Designing a nanobody against a bacterial DUF1844 protein

A phenylalanine juts from a helix of the target, a bacterial DUF1844 domain-containing protein, amid a surface of hydrophobic side chains, serines and acidic residues.

Target sequence: MDEKSAGGIDFYTFVLSLASSAFVHLGDAPHPDTGLPGKPDLALAHQTIDILAMLREKTKGNLTAEEEQFIDHLLTDLRLRYVSRQGGKPE

Starting nanobody: QLQLVESGGGLVQAGGSLRLSCTASGSTFRMGWFRQGPGKEREFVAVIVVGAGITYYVDSVKGRFTISRDNAKNTLYLQMNSLKSEDTAVYYCAASEGLNFGSDAYWGKGTRVTVSS

Modelled complex:
């Protein structure tokens, strides 16, 4: 464990952890325990995306421009993937 | 215990290129690069979700840096083109084995990149 910024959670590592969970639940990333795609859980993917959206709203006015662009791009990407999975369309 | 070893740092003139490497001793789910410039906090650079090939970059490096991974070698790369003096930093490889919130991340010792004008 390095300095507090290296050893602790920060905005990017937290947001990426949630996004990664959403990718797994969407079926877009292999599950880390098995290394294989699991059965998608769209309800849990949706819930995870909603958590990220709530975080974006609650941090309004407190993010740098780069942080805002990052989470906004991430949310857009996850929402598009969710809609694609909901309609049964592969992306 | 997952170990990460970076290499490829060095001194380069502005406009030049470098490729950083990071080899992991075991399975990884998410790998990325962070950097710490002189007198600054460590900041995010790029990330890849292993096996899916999903990547994200901080805006200041988009179009100049490319993250990639050789899964067979368990090695993460960062191709850095069109380097600027503000890219001067110690670059750290980071990895996570699972879905847990970032408290279980592993970090390398870092490799120094110096961009001279």
């Amino acid at each position: 464990m390095d300095e507090k910024s290296a050893g602790g959670i920060d905005f990017y590592t937290f947001v990426l952890s949630l996004a990664s969970s959403a990718f797994v639940h969407l079926g877009d990333a292999p599950h880390p325990d098995t290394g294989l795609p699991g059965k998608p859980d769209l309800a849990l993917a949706h819930q995870t995306i909603d958590i990220l959206a709530m975080l974006r709203e609650k941090t309004k006015g407190n993010l740098t421009a780069e942080e805002e662009q990052f989470i906004d791009h991430l949310l857009t990407d996850l929402r598009l993937r969710y809609v694609s999975r909901q309609g049964g369309k592969p992306e | 215990q997952l170990q990460l070893v970076e290499s490829g740092g060095g001194l380069v003139q502005a406009g030049g290129s470098l490729r950083l490497s990071c080899t992991a001793s075991g399975s990884t789910f998410r790998m990325g690069w962070f950097r710490q410039g002189p007198g600054k906090e460590r900041e995010f650079v790029a990330v890849i979700v292993v096996g899916a090939g999903i990547t994200y970059y901080v805006d200041s490096v988009k179009g100049r840096f490319t993250i990639s991974r050789d899964n067979a070698k368990n090695t993460l790369y960062l191709q850095m083109n069109s380097l600027k003096s503000e890219d001067t930093a110690v670059y750290y490889c980071a990895a996570s084995e699972g879905l847990n919130f970032g408290s279980d991340a592993y970090w390398g010792k870092g490799t120094r990149v110096t961009v001279s004008s």

All structures and binding outcomes here are computed predictions, and none has been tested by experiment. Residues are numbered sequentially along each chain, without an antibody scheme.

That phenylalanine is target F23, and at the start binder I54 and Y56 rest against it. Binder R30 hydrogen-bonds to target S17 and S20, while binder F29 and L99 reach the target loop at P32. Every substitution is in the binder, and each variant is built on, and compared with, the best design so far.

Q: Is predicted binding tighter or looser after R30Y+A52Y+G98Q?

A: Much looser. No reliable bound arrangement emerges. Binder R30 gives up the side chain that bonds to target S17 and S20, and bulk is added beside target A29 and P32. Any of these changes could be responsible.

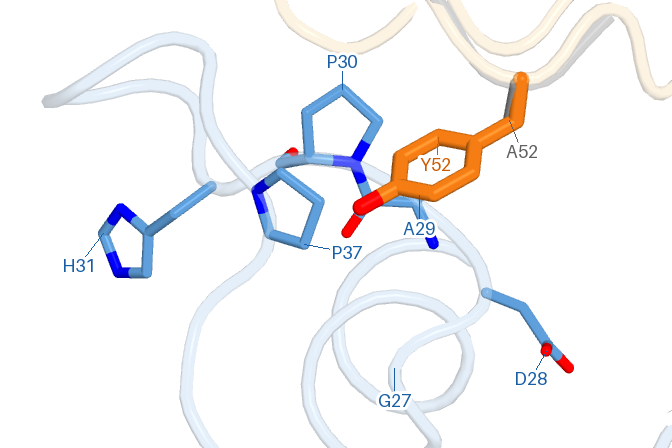
A52Y is laid onto the earlier pose near target D28, A29 and P30, with the old side chain gray, the new one orange and target residues blue. Here and below, any dashes link polar atoms that lie close in one sampled model; the text goes by what most predictions agree on, which may be fewer bonds.

Q: Does I54F weaken or strengthen the modelled association?

A: It does neither. The ring keeps target F23 and trades D28 for H73, L74 and D77. Other contacts come and go, with binder Y56 leaving target F23, so gains and losses may cancel. The starting design stays.

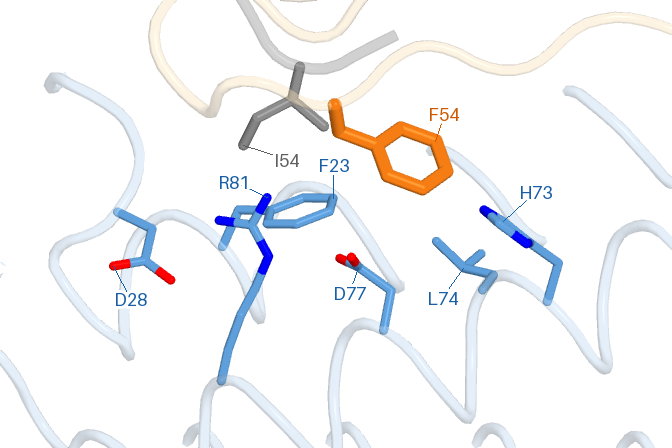
I54F is shown with target F23, H73, L74 and D77.

Q: What does F29R+R30A+I54Y do to the predicted interaction?

A: It loosens it greatly, leaving the binder's placement uncertain. Losing both the F29 ring and the R30 hydrogen bonds may strip the binder's cover from target S20, though I54Y could also contribute.

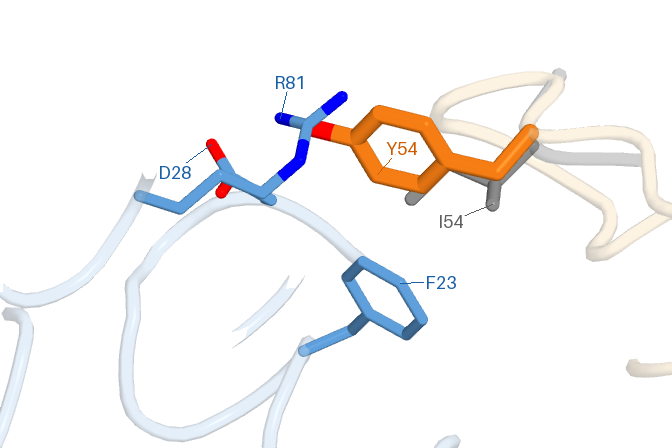
I54Y is shown with target F23, D28 and R81.

Q: Should we expect tighter or looser binding after E97R?

A: Tighter, by prediction. Both side chains only graze target P32, so contacts do not explain the gain. Reversing the charge might suit this acidic target. E97R is carried forward.

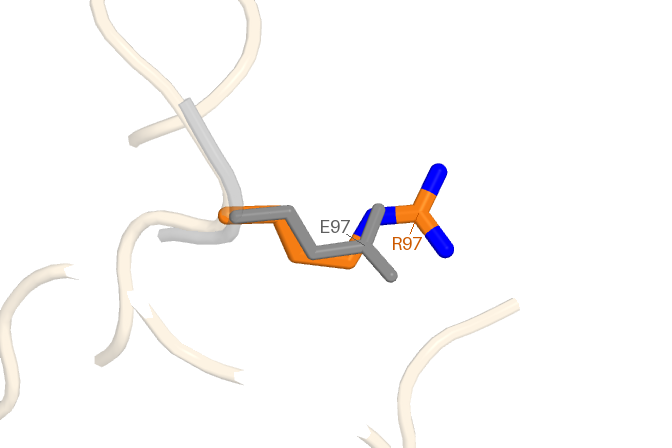
E97R is shown with no target residue near enough to draw.

Q: Does Y56H+S96M+L99I weaken or strengthen the computed association?

A: It weakens it greatly, and no dependable pose remains. Beforehand, binder Y56 hydrogen-bonds to target D77, binder L99 lies against target S20 and P32, and binder S96 has no lasting contact. The three effects cannot be separated.

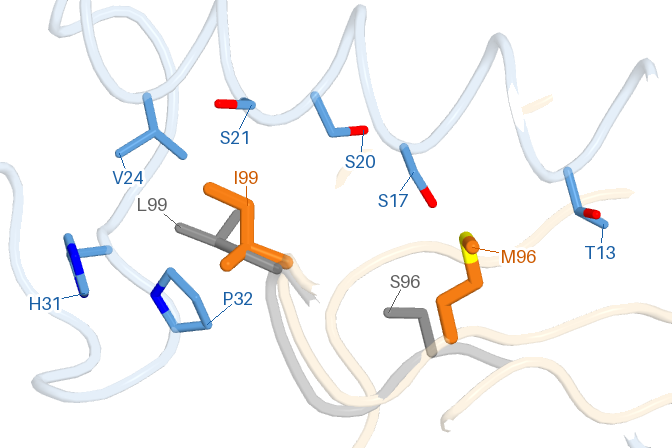
L99I and S96M are shown with target S17, S20 and P32.

Q: What is R30Y+L99I+F101Y predicted to do to the interaction?

A: Loosen it. Binder Y30 keeps target L16 but lacks arginine's bonds to S17 and S20. Binder Y101 keeps target L18 and gains I51 while leaving I9, F14 and S17. The broader contact of binder I99 apparently does not compensate.

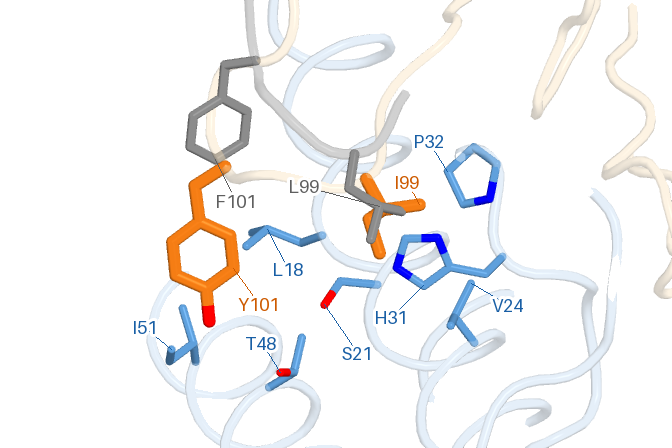
L99I and F101Y are shown with target L18, S21, P32 and I51.

Q: Is modelled binding tighter or looser after R30Y+I54F+Y56H?

A: Much tighter. The binder shifts, setting its Y30 against target T13 and L16, and its F54 against target F23, H73, L74 and D77. Binder H56 hydrogen-bonds to target H73 and lies along Q69 and F70.

F54 thus occupies the patch that binder Y56 held before. Each substitution has already appeared without benefit, which suggests that they depend on their context, perhaps with the smaller histidine making room for the phenylalanine. All three join E97R in the best design so far.

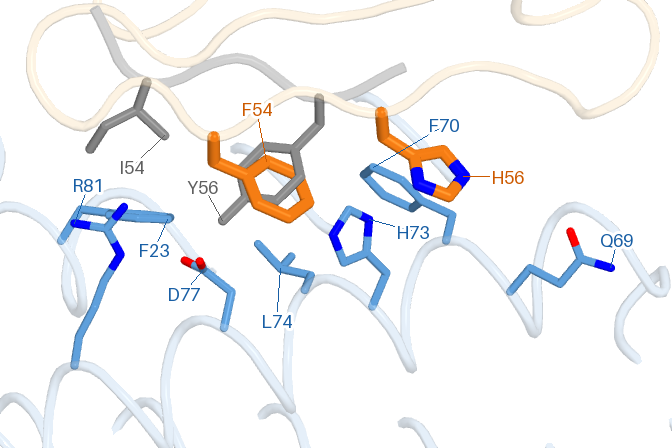
Y56H and I54F are shown with target F23, F70, H73 and L74.

Q: Does A52E+R97Y+A105T weaken or strengthen the predicted association?

A: It weakens it. Binder E52 keeps the backbone hydrogen bonds to target D28 and R81 but leaves F23, and binder T105 only brushes target T13. An acid beside target D28 may be unfavorable, as may losing the charge of binder R97.

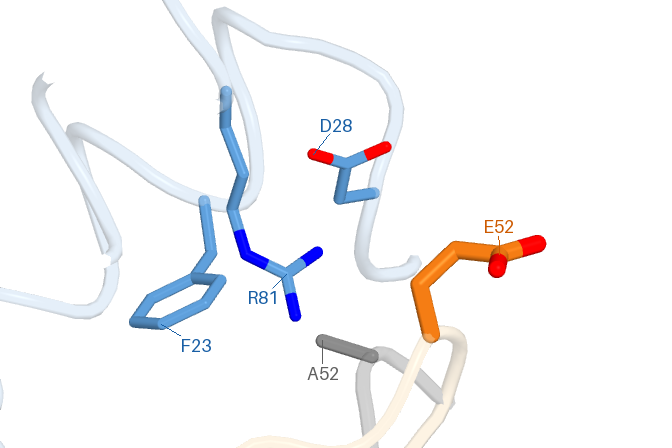
A52E is shown with target F23, D28 and R81.

Q: What does Y30A+H56Y+L99T do to the modelled interaction?

A: It loosens it sharply. Binder A30 leaves target T13 and scarcely reaches L16, while binder T99 loses target S21, V24 and H31. Binder Y56 bonds to the target F70 backbone instead of H73. Thinner packing from the two smaller side chains plausibly contributes.

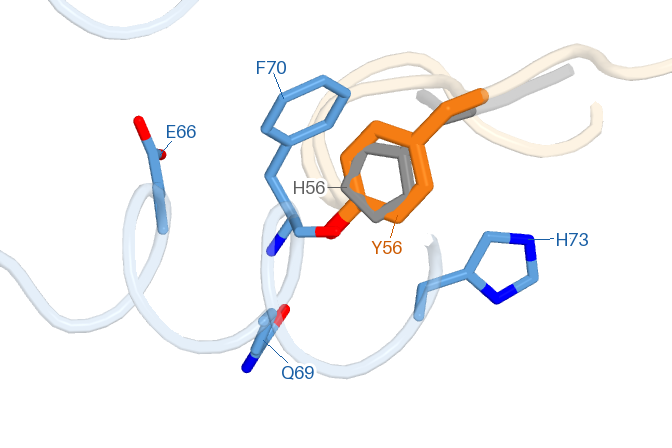
H56Y is shown with target Q69, F70 and H73.

Q: Is computed binding tighter or looser after Y30A+F54Y+L99I?

A: Much looser, and the binder moves. Its Y54 adds a hydrogen bond to target H73, but its A30 loses target T13 and its I99 loses target S20, S21 and V24. The new bond seems insufficient to offset the losses along that helix.

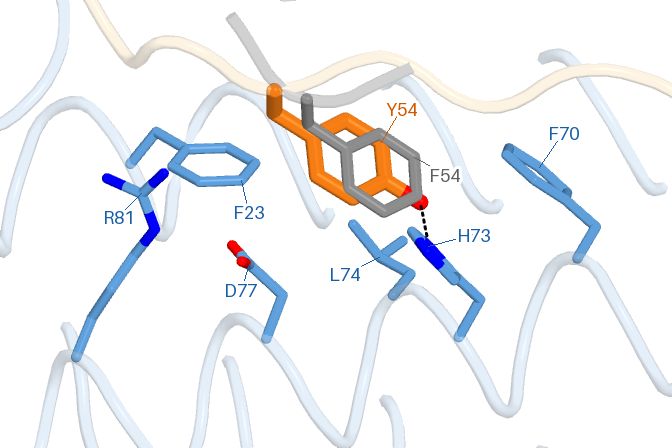
F54Y is shown with target F23, H73, L74 and D77.

Q: Is H56Y+L99I+S103G expected to weaken or strengthen the association?

A: Weaken it. Binder Y56 exchanges the bond to target H73 for bonds to Q69 and the F70 backbone. Binder I99 loses target V24 and H31, and binder G103 hardly engages. Binder A52 also parts from target D28, so the cost may be spread out.

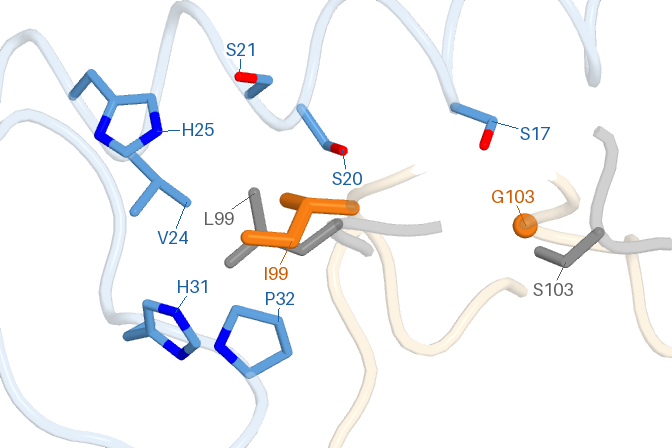
L99I and S103G are shown with target S17, S20, V24 and P32.

Q: What does H56N do to the predicted interaction?

A: It loosens it. Asparagine hydrogen-bonds to target Q69 and H73 but packs only against F70, and binder D59 loses its bond to target Q69. This lone substitution suggests that histidine's ring matters alongside its hydrogen bond.

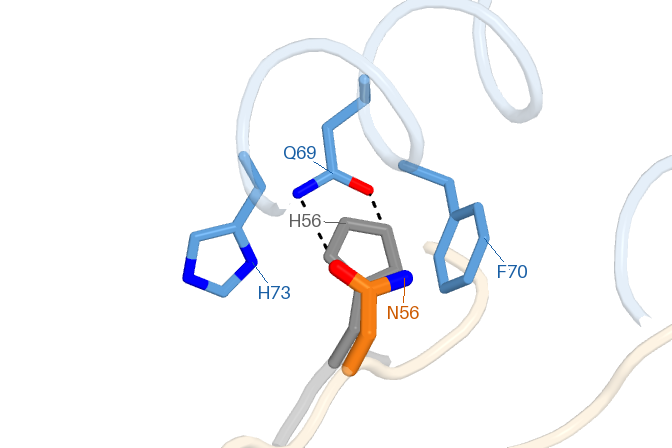
H56N is shown with target Q69, F70 and H73.

Q: Is predicted binding tighter or looser after F29R+F54Y+F101I?

A: Looser. Binder R29 bonds to target S17 and S20 but leaves F23 and A29. Binder Y54 adds a bond to the target L74 backbone, and binder I101 keeps target L18. Polar groups must shed water to bond, so they may not repay the lost aromatic packing.

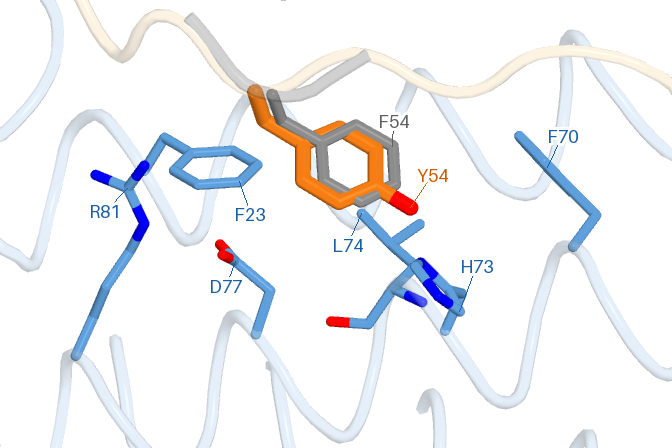
F54Y is shown among target F23, F70, L74 and D77.

Q: Does H56L+F101P+G102L weaken or strengthen the modelled association?

A: It weakens it greatly, with a change of pose. Leucine at binder 56 cannot form the side-chain bond to target H73. Binder P101 moves from target L18 to F14 and S17, and binder L102 meets target I9 but loses glycine's backbone bond to S17. Lost bonds and a reshaped loop may both matter.

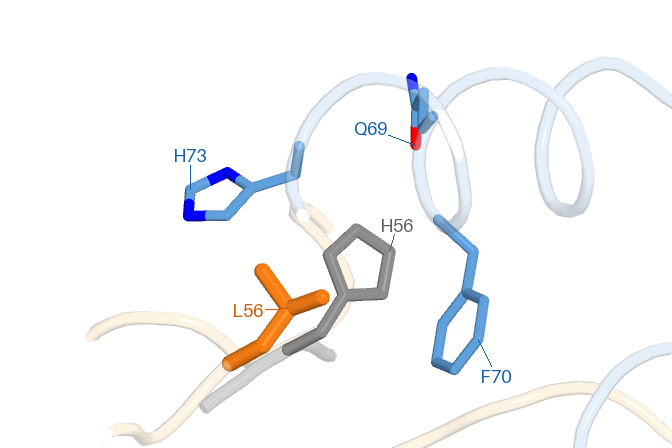
H56L is shown with target Q69, F70 and H73.

Q: What does V47L do to the computed interaction?

A: Nothing notable; the interaction holds. Leucine settles against target L16 and F70, which valine only skims. The closer contact brings no clear benefit, and binder V47 stays.

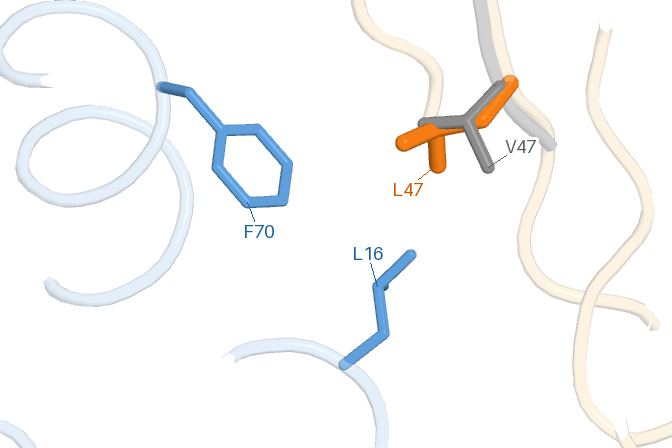
V47L is shown with target L16 and F70.

Q: Is modelled binding tighter or looser after F101N?

A: Neither, really. Asparagine gives up target L18 and finds no stable partner, suggesting that this contact is dispensable. The substitution is not kept.

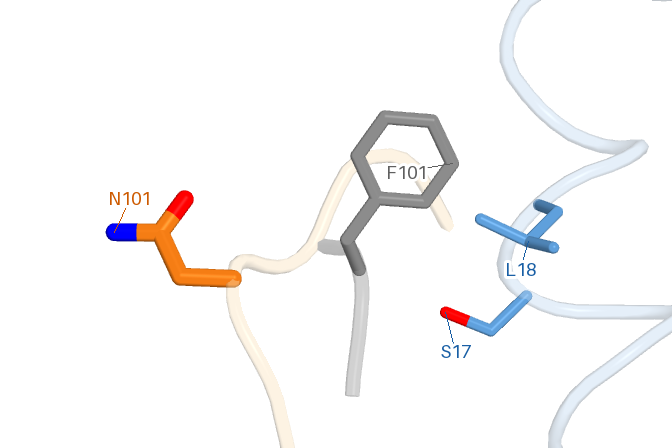
F101N is shown with target S17 and L18.

Q: Does F29W+A52S+F101L weaken or strengthen the predicted association?

A: It weakens it greatly. In a shifted pose, binder W29 takes up target S21, V24 and P32, while binder L99 loses target V24, H31 and its bond to S20. Tryptophan may be crowding the leucine, although it is not tested alone. Binder S52 keeps alanine's contacts, and binder L101 disengages.

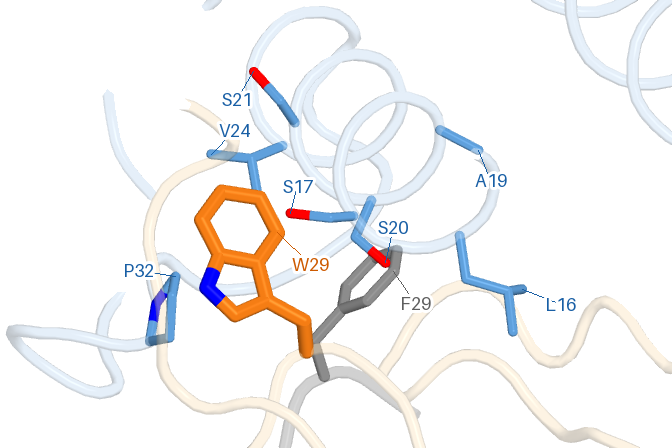
F29W is shown with target S20, S21, V24 and P32.

Q: What is F54A expected to do to the interaction?

A: Loosen it severely, with no trustworthy pose left. A methyl group presumably cannot span target F23, H73, L74 and D77 as the ring does.

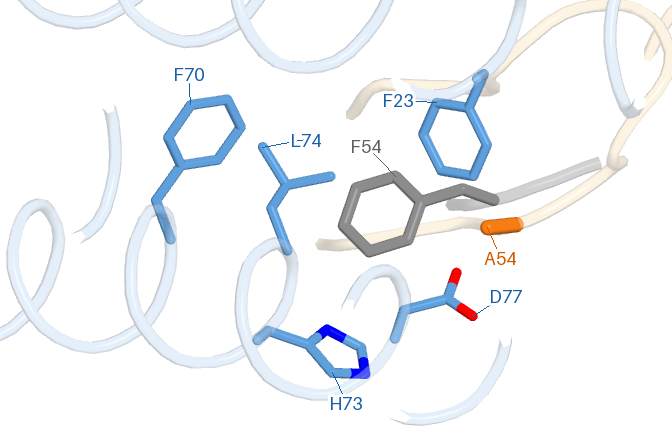
F54A is shown with target F23, H73, L74 and D77.

Q: Is predicted binding tighter or looser after S103E?

A: Neither, really. Serine has no persistent contact and glutamate just brushes target I9, as fits a position at the rim. Binder S103 stays.

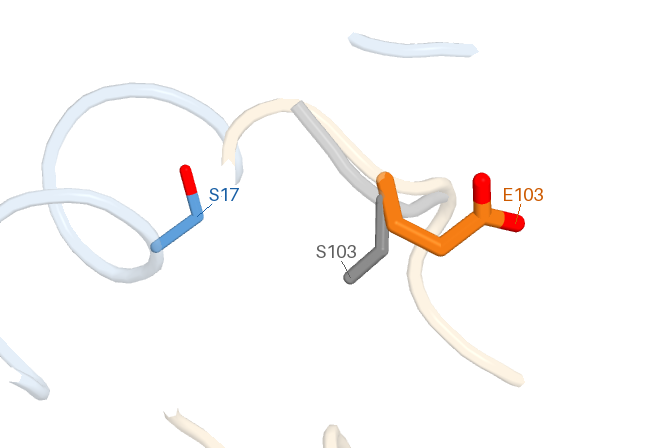
S103E is shown with target S17.

The best design overall carries R30Y+I54F+Y56H+E97R and is predicted to bind far more tightly than the start.

Its sequence: QLQLVESGGGLVQAGGSLRLSCTASGSTFYMGWFRQGPGKEREFVAVIVVGAGFTHYVDSVKGRFTISRDNAKNTLYLQMNSLKSEDTAVYYCAASRGLNFGSDAYWGKGTRVTVSS

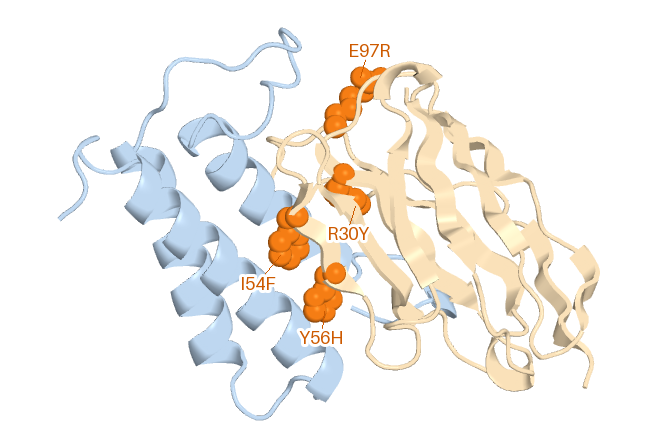
The whole complex shows the target in pale blue, the binder in pale orange and the side chains changed from the start as orange spheres.

Against this target, the predictions favor an aromatic ring at binder 54, covering target F23, H73, L74 and D77, together with histidine at binder 56, which both packs against and bonds to target H73. Single substitutions support these positions most directly: alanine at 54 is very costly, and asparagine at 56 also falls short. Phenylalanine at 54 alone brings no gain, however, and the improvement comes when it is joined by binder H56 and Y30, the latter lying on target T13 and L16. Arginine is favored over glutamate at binder 97, possibly for its charge.

Combined variants argue less directly for keeping binder F29 against target S20 and F23, a small binder A52 beside target D28, and binder L99 against target V24, H31 and P32. Binder 47, 101 and 103 tolerate the single substitutions tried. The predictions discourage shrinking the binder's rings at 30 and 54, placing branched isoleucine or threonine at 99, and giving up packing merely to gain hydrogen bonds.